User: The target is the bacterial glycine cleavage system transcriptional repressor.

Target sequence: MTNFLVVTAMGLDRPGLVSKLARLASDCDCDIVDSRMALFGNEFTLIMMLSGSWASITKIESLLPSLSVELELMTVMKRTSKHTPQNYLSRLEVRFTGKDQRGTMKRITQFLADRSLDLAAVRSFSEELENGEQTQTISLTINIPEKVELEKLEKSIYQLSEEMALDCTIRRMEGTTSRNDRG

Starting binder: SKREKLYERFERFYKRLLMMLREYRGDPDFAKIIKEAIEALKEKFKKEFGDYAADKFFKELDKLLQ

A model of the two together, with the target as the first chain:
């Protein structure tokens, strides 16, 4: 039986914050069903809907408080019923890879907000090299409304990656239909 | 004080969630998720400071934010 949890976090924007939250969800065998982020100055607010087994969700509920202290986040959680996603014709999987640096997620979230685009999923991991440099891979799934021209959006995403000095790959994916399963 | 700092954090969090709710009014499914986040924030406040303090705190904030 699939259970759902809304996780909401607020705190200062720091490198690796979103990746660590996404890592917790993955480690607990949970999926991010929907998520949105807003930036206000140097602070962010993240709202994520997670899905998983009862045990998986219970595990997140037990571990998130400790992670919140470590990351200096204020978090709240609420179990909920599934929300049906909006209809989208397609999804883009966007992967950024490169040096983990301050403000990367801020740039990404501002880019999405400017274009009224929503994250369907985010996955991230960081690795510290022996020379002390951190590298990060951020994988985003973006739900694409019918009215958005994919080629134009993809060009803008590549431009963003250049501005961030990150490598970027984009893959077009079948969208989630609402009509039932999607819808 | 620690209490005053916590109240300020709750106030900021509430204001941010209300701003997000306004921004996402055109997405009713996600707006519902934001409303649940707001209710969770209120429940956290009640658990920390009690029902009376929570009713007063959020009622006063709602008046200020009108």
């Amino acid at each position: 039986m699939t259970n759902f949890l809304v996780v909401t976090a607020m705190g200062l924007d720091r490198p690796g914050l979103v990746s660590k939250l996404a890592r917790l969800a993955s480690d607990c065998d949970c999926d991010i069903v929907d998520s949105r982020m807003a930036l206000f100055g140097n602070e962010f607010t993240l709202i994520m809907m997670l899905s998983g087994s009862w045990a998986s969700i219970t595990k997140i509920e037990s571990l998130l408080p400790s992670l919140s202290v470590e990351l200096e986040l204020m978090t709240v959680m609420k179990r909920t019923s599934k929300h049906t996603p909006q209809n989208y014709l397609s999804r883009l999987e966007v992967r950024f890879t490169g040096k983990d640096q301050r403000g990367t997620m801020k740039r990404i979230t501002q880019f999405l907000a400017d274009r009224s685009l929503d994250l369907a999923a985010v996955r991230s991991f960081s690795e510290e090299l022996e020379n002390g440099e951190q590298t990060q891979t951020i994988s985003l799934t973006i739900n694409i409304p019918e009215k958005v021209e994919l080629e134009k959006l993809e060009k803008s995403i590549y431009q963003l990656s250049e501005e961030m000095a990150l490598d970027c790959t984009i893959r077009r994916m079948e969208g989630t239909t609402s009509r039932n399963d999607r819808g | 004080s620690k209490r005053e700092k916590l109240y300020e954090r709750f106030e900021r969090f509430y204001k941010r969630l209300l701003m997000m709710l306004r921004e996402y009014r055109g997405d009713p499914d996600f707006a519902k998720i934001i409303k649940e986040a707001i209710e969770a924030l209120k429940e956290k406040f009640k658990k920390e400071f009690g029902d009376y303090a929570a009713d007063k705190f959020f009622k006063e904030l709602d008046k200020l934010l009108q």

Expert: All structures and outcomes here are computed predictions, with no binding measured.

User: What does A37K do to the binder?

Expert: Predicted affinity falls sharply. A37, in the binder's second helix, rests against target strand residue T8. The mutant cannot be placed reliably, so I can only infer that a long, charged lysine does not fit there. The starting design remains the baseline.

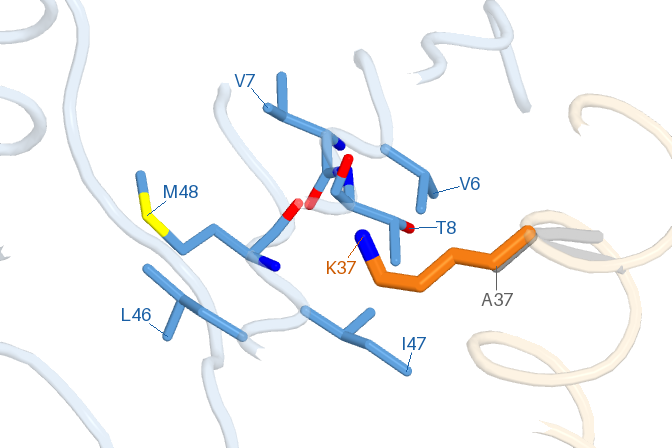
A37K overlaid on the earlier pose near target V6, T8 and I47, with the old side chain gray, the new orange and target residues blue. These views use one predicted model apiece and draw its polar contacts as dashes; only those that persist from model to model count as bonds in the text.

User: And A40M?

Expert: It is predicted to be harmful. Binder A40 lies a turn further along, against target V76. No dependable pose emerges, but methionine may be too bulky where the helix meets this strand.

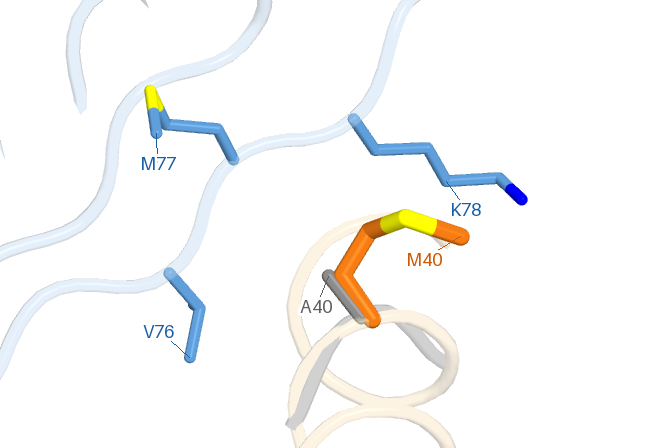
A40M overlaid on the earlier pose beside target V76, M77 and K78.

User: What about F13V with A37Y?

Expert: Together they are predicted to diminish binding greatly. F13, in the first helix, covers target T8, A9, M10, M74 and V76. Valine might underfill that largely hydrophobic patch and tyrosine might crowd T8, but the pose is uncertain and neither mutation is isolated.

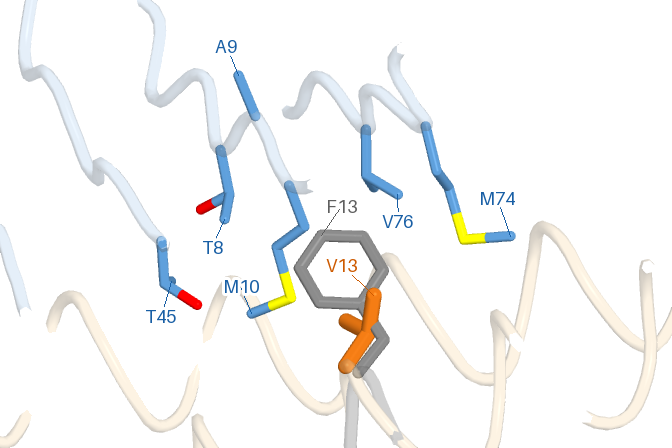
F13V with target T8, M10, M74 and V76.

User: How does F13M with E36D fare?

Expert: Predicted affinity rises substantially, making this the baseline. Binder M13 keeps phenylalanine's partners except target A9. In the second helix, D36 retains the hydrogen bond to target T80 but leaves K78. Binder A40 gains target M77 and K78, while binder A37 and K44 lose target T8 and M74, respectively. Flexible methionine and shorter aspartate may let the helices settle differently, though the credit cannot be divided.

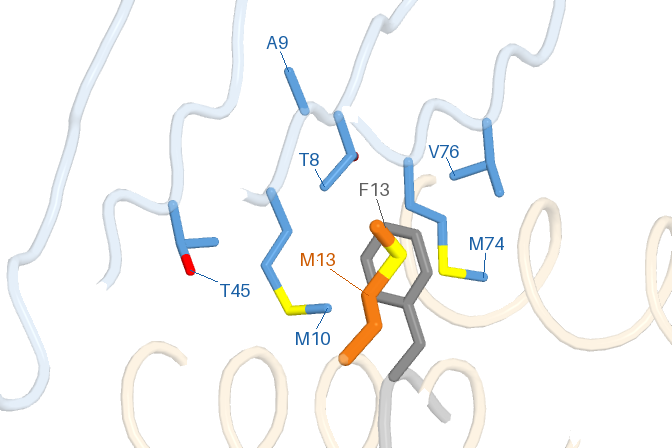
F13M among target T8, M10, M74 and V76.

User: What happens with F30Y?

Expert: It is predicted to be very harmful. F30, early in the second helix, contacts target D34, R36 and I47, whereas tyrosine keeps only R36. Binder Y24 also loses target R36, and binder I34 loses target I47. The added hydroxyl may be hard to bury, displacing the ring.

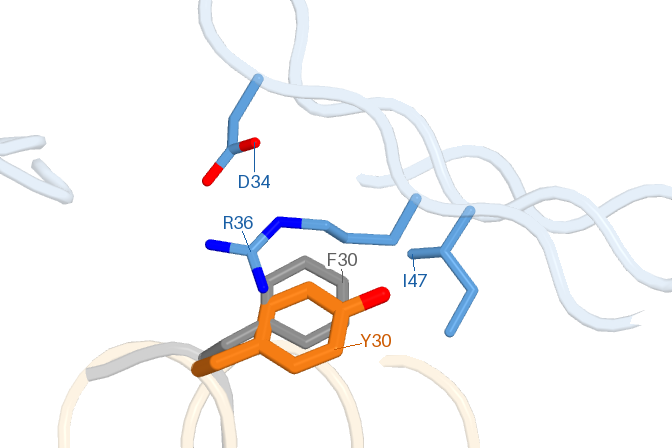
F30Y beside target D34, R36 and I47.

User: And R9F with A40H?

Expert: Predicted affinity falls steeply. In the baseline, first-helix R9 leans on target M74, and binder A40 on target V76 through K78. The mutant's placement is unresolved. Crowding by histidine would agree with A40M, but R9F could contribute.

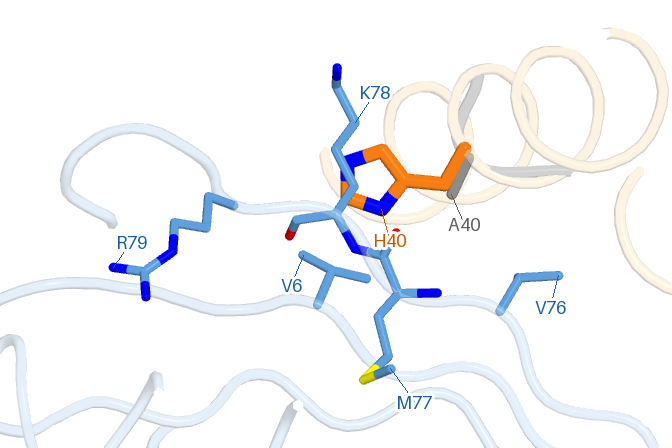
A40H overlaid on the earlier pose near target V76, M77 and K78.

User: What does R16H do?

Expert: It is predicted to boost binding and joins the baseline. In the first helix, arginine touches target F40 and forms a salt bridge with target E43. Histidine gives up that bridge but nestles among target M10, F40, E43 and T45, hydrogen bonding to T45. A compact polar ring seems to suit this partly greasy, partly polar site.

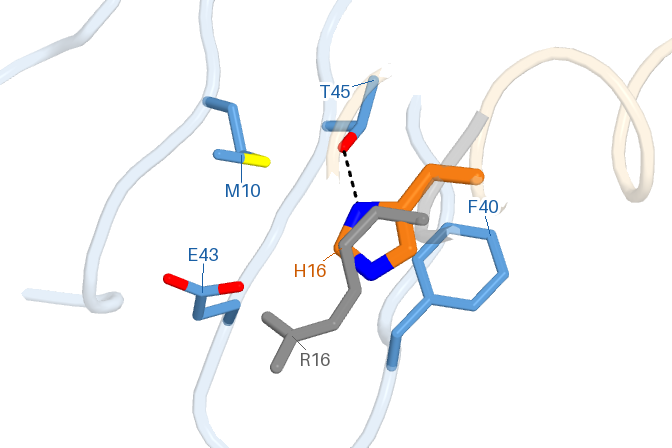
R16H among target M10, F40, E43 and T45.

User: How about D29Q?

Expert: Predicted affinity holds roughly level, so the baseline stays. D29, in the second helix, has no persistent partner, and glutamine only grazes target loop residues H83 and T84, probably too lightly to matter.

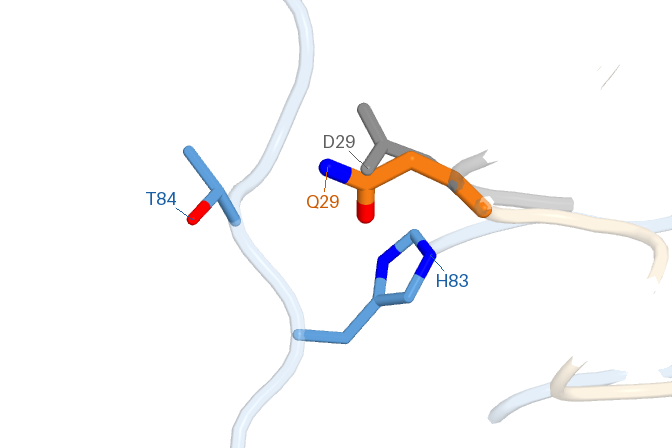
D29Q near target H83 and T84.

User: And D36Y?

Expert: It is predicted to be harmless but no improvement, and is not kept. Tyrosine trades the hydrogen bond to target T80 for packing against V6, K78 and T80, and these effects may cancel.

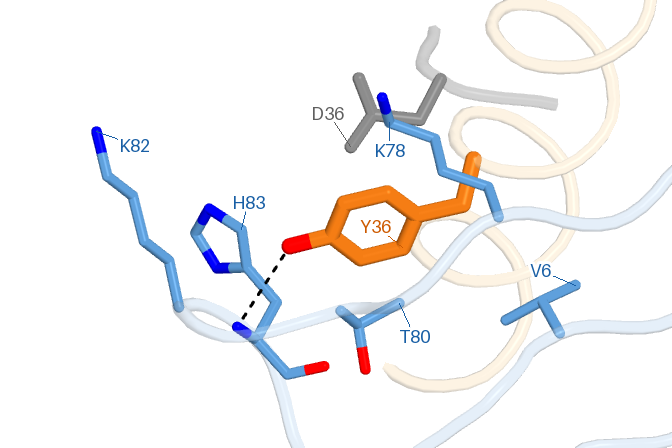
D36Y beside target V6, K78 and T80.

User: What about A40G?

Expert: This is predicted to be helpful and carries forward. Glycine only brushes target V76, M77 and K78, where alanine presses against them. Target K78 gains packing from binder E43 and loses it from binder E39, while binder K44 leaves target V76. Glycine usually costs helix stability, but removing the methyl may ease a tight fit.

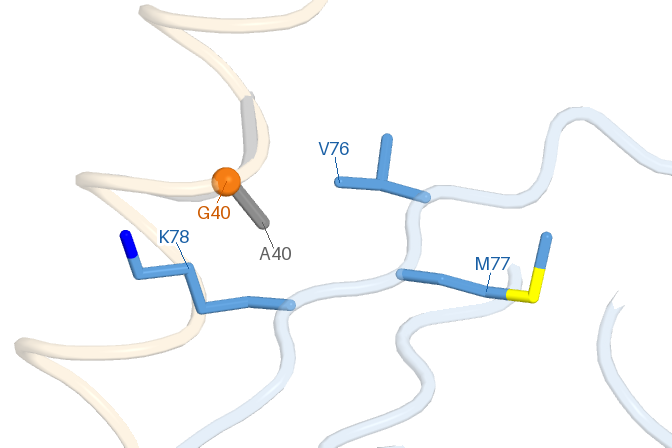
A40G near target V76, M77 and K78, with the old binder overlaid on the new pose.

User: What does R25K do?

Expert: Predicted binding is essentially unchanged, and the baseline stands. Neither side chain at this binder loop position engages the target consistently, and both are positively charged.

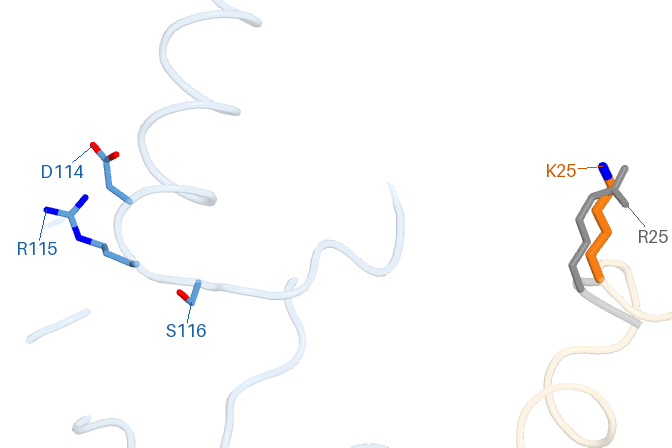
R25K with target D114, R115 and S116.

User: And M19A?

Expert: The mutation is predicted to be harmless, though it is not adopted. Alanine still reaches target F40 from the first helix, suggesting that methionine's extra length adds little.

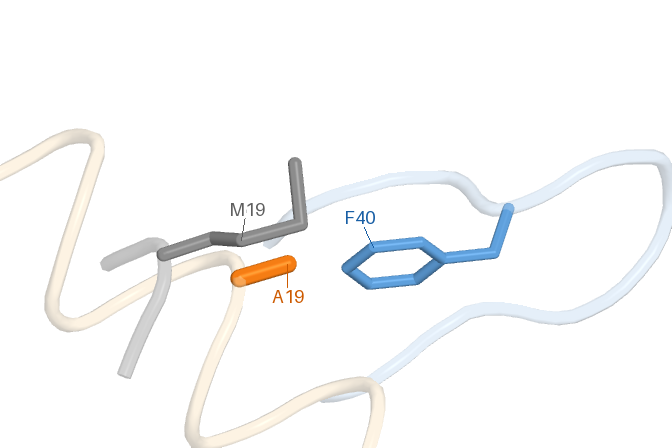
M19A beside target F40.

User: How does F10I with K32L fare?

Expert: The pair is predicted to diminish binding. Position 10 in the first helix still meets target M74, and position 32 in the second still meets target H83. Binder I33 loses H83, while binder D36 hydrogen bonds to it and gains target V6, and binder K44 regains target M74. These contacts do not clearly explain the decline.

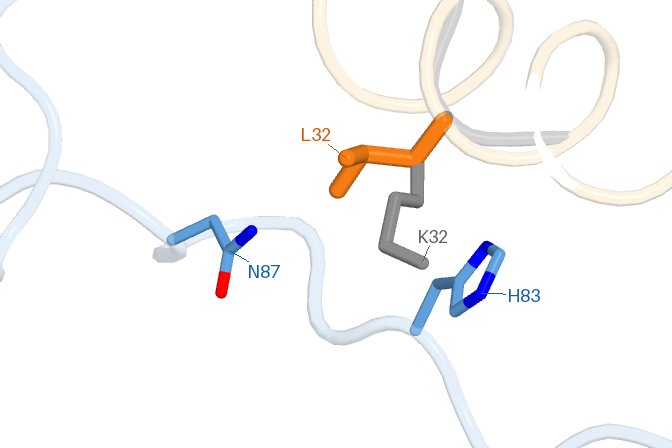
K32L near target H83 and N87, with the old binder overlaid on the new pose.

User: What about L17V with M20L?

Expert: Predicted affinity falls. Both sit in the first helix. Valine keeps position 17's contact with target I47, and L20 keeps target M37, A38, T45 and I47 but loses R36 and F40. The shorter, branched replacements may fit less well, despite new contacts elsewhere with target V6, A9 and I47. Either could be responsible.

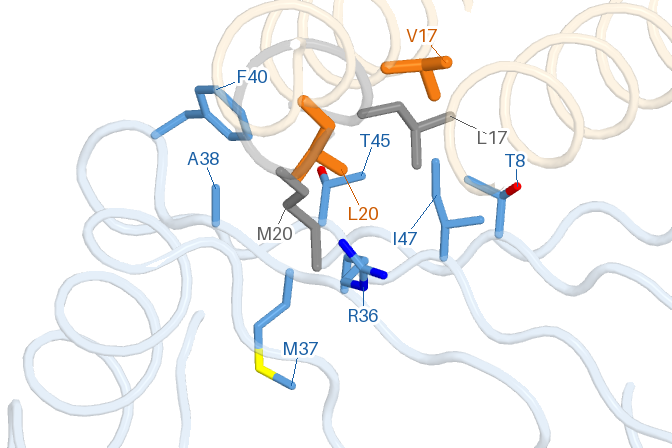
L17V and M20L with target R36, A38, F40 and I47.

User: And R25K with G40A?

Expert: This mutant is predicted to be harmful. Binder position 25 remains unengaged, while alanine again presses on target V76, M77 and K78. Binder E39 regains K78 and binder K44 regains V76. Since R25K alone changes little, the restored methyl is the likely cause.

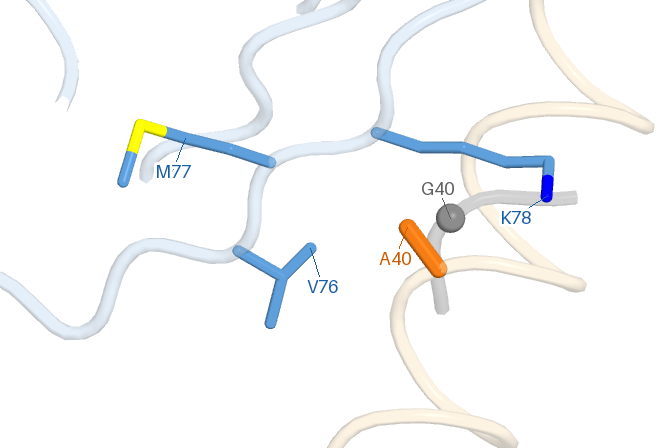
G40A beside target V76, M77 and K78.

User: Which design is best overall, and what does this target want?

Expert: The best carries F13M, R16H, E36D and A40G, with a confidently modelled interface and predicted binding far above the start.

Its sequence: SKREKLYERFERMYKHLLMMLREYRGDPDFAKIIKDAIEGLKEKFKKEFGDYAADKFFKELDKLLQ

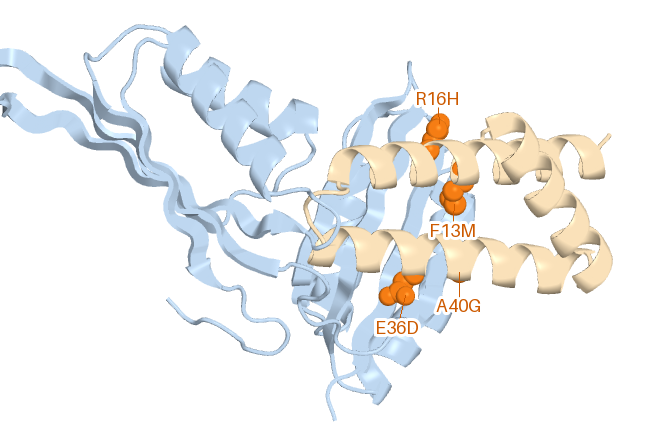
The final complex, with the target pale blue, the binder pale orange and the side chains changed from the start as orange spheres.

The predictions favor two helices laying hydrophobic side chains across the target's strands. Binder F10 and M13 meet target M74, while binder L17, M20, F30 and I34 surround target I47. Methionine suits positions 13 and 20, though the evidence comes from paired mutations. Position 16 favors a compact, hydrogen-bonding histidine over arginine, and position 40 does best with glycine.

Polar contacts complete the interface. Binder R12, D27 and E43 form salt bridges with target E43, R36 and K78, respectively, and binder D36 hydrogen bonds to target T80. Binder positions 19, 25, 29 and 36 tolerate the replacements tried. The predictions argue against bulk at 40, lysine and possibly other large residues at 37, and tyrosine at 30.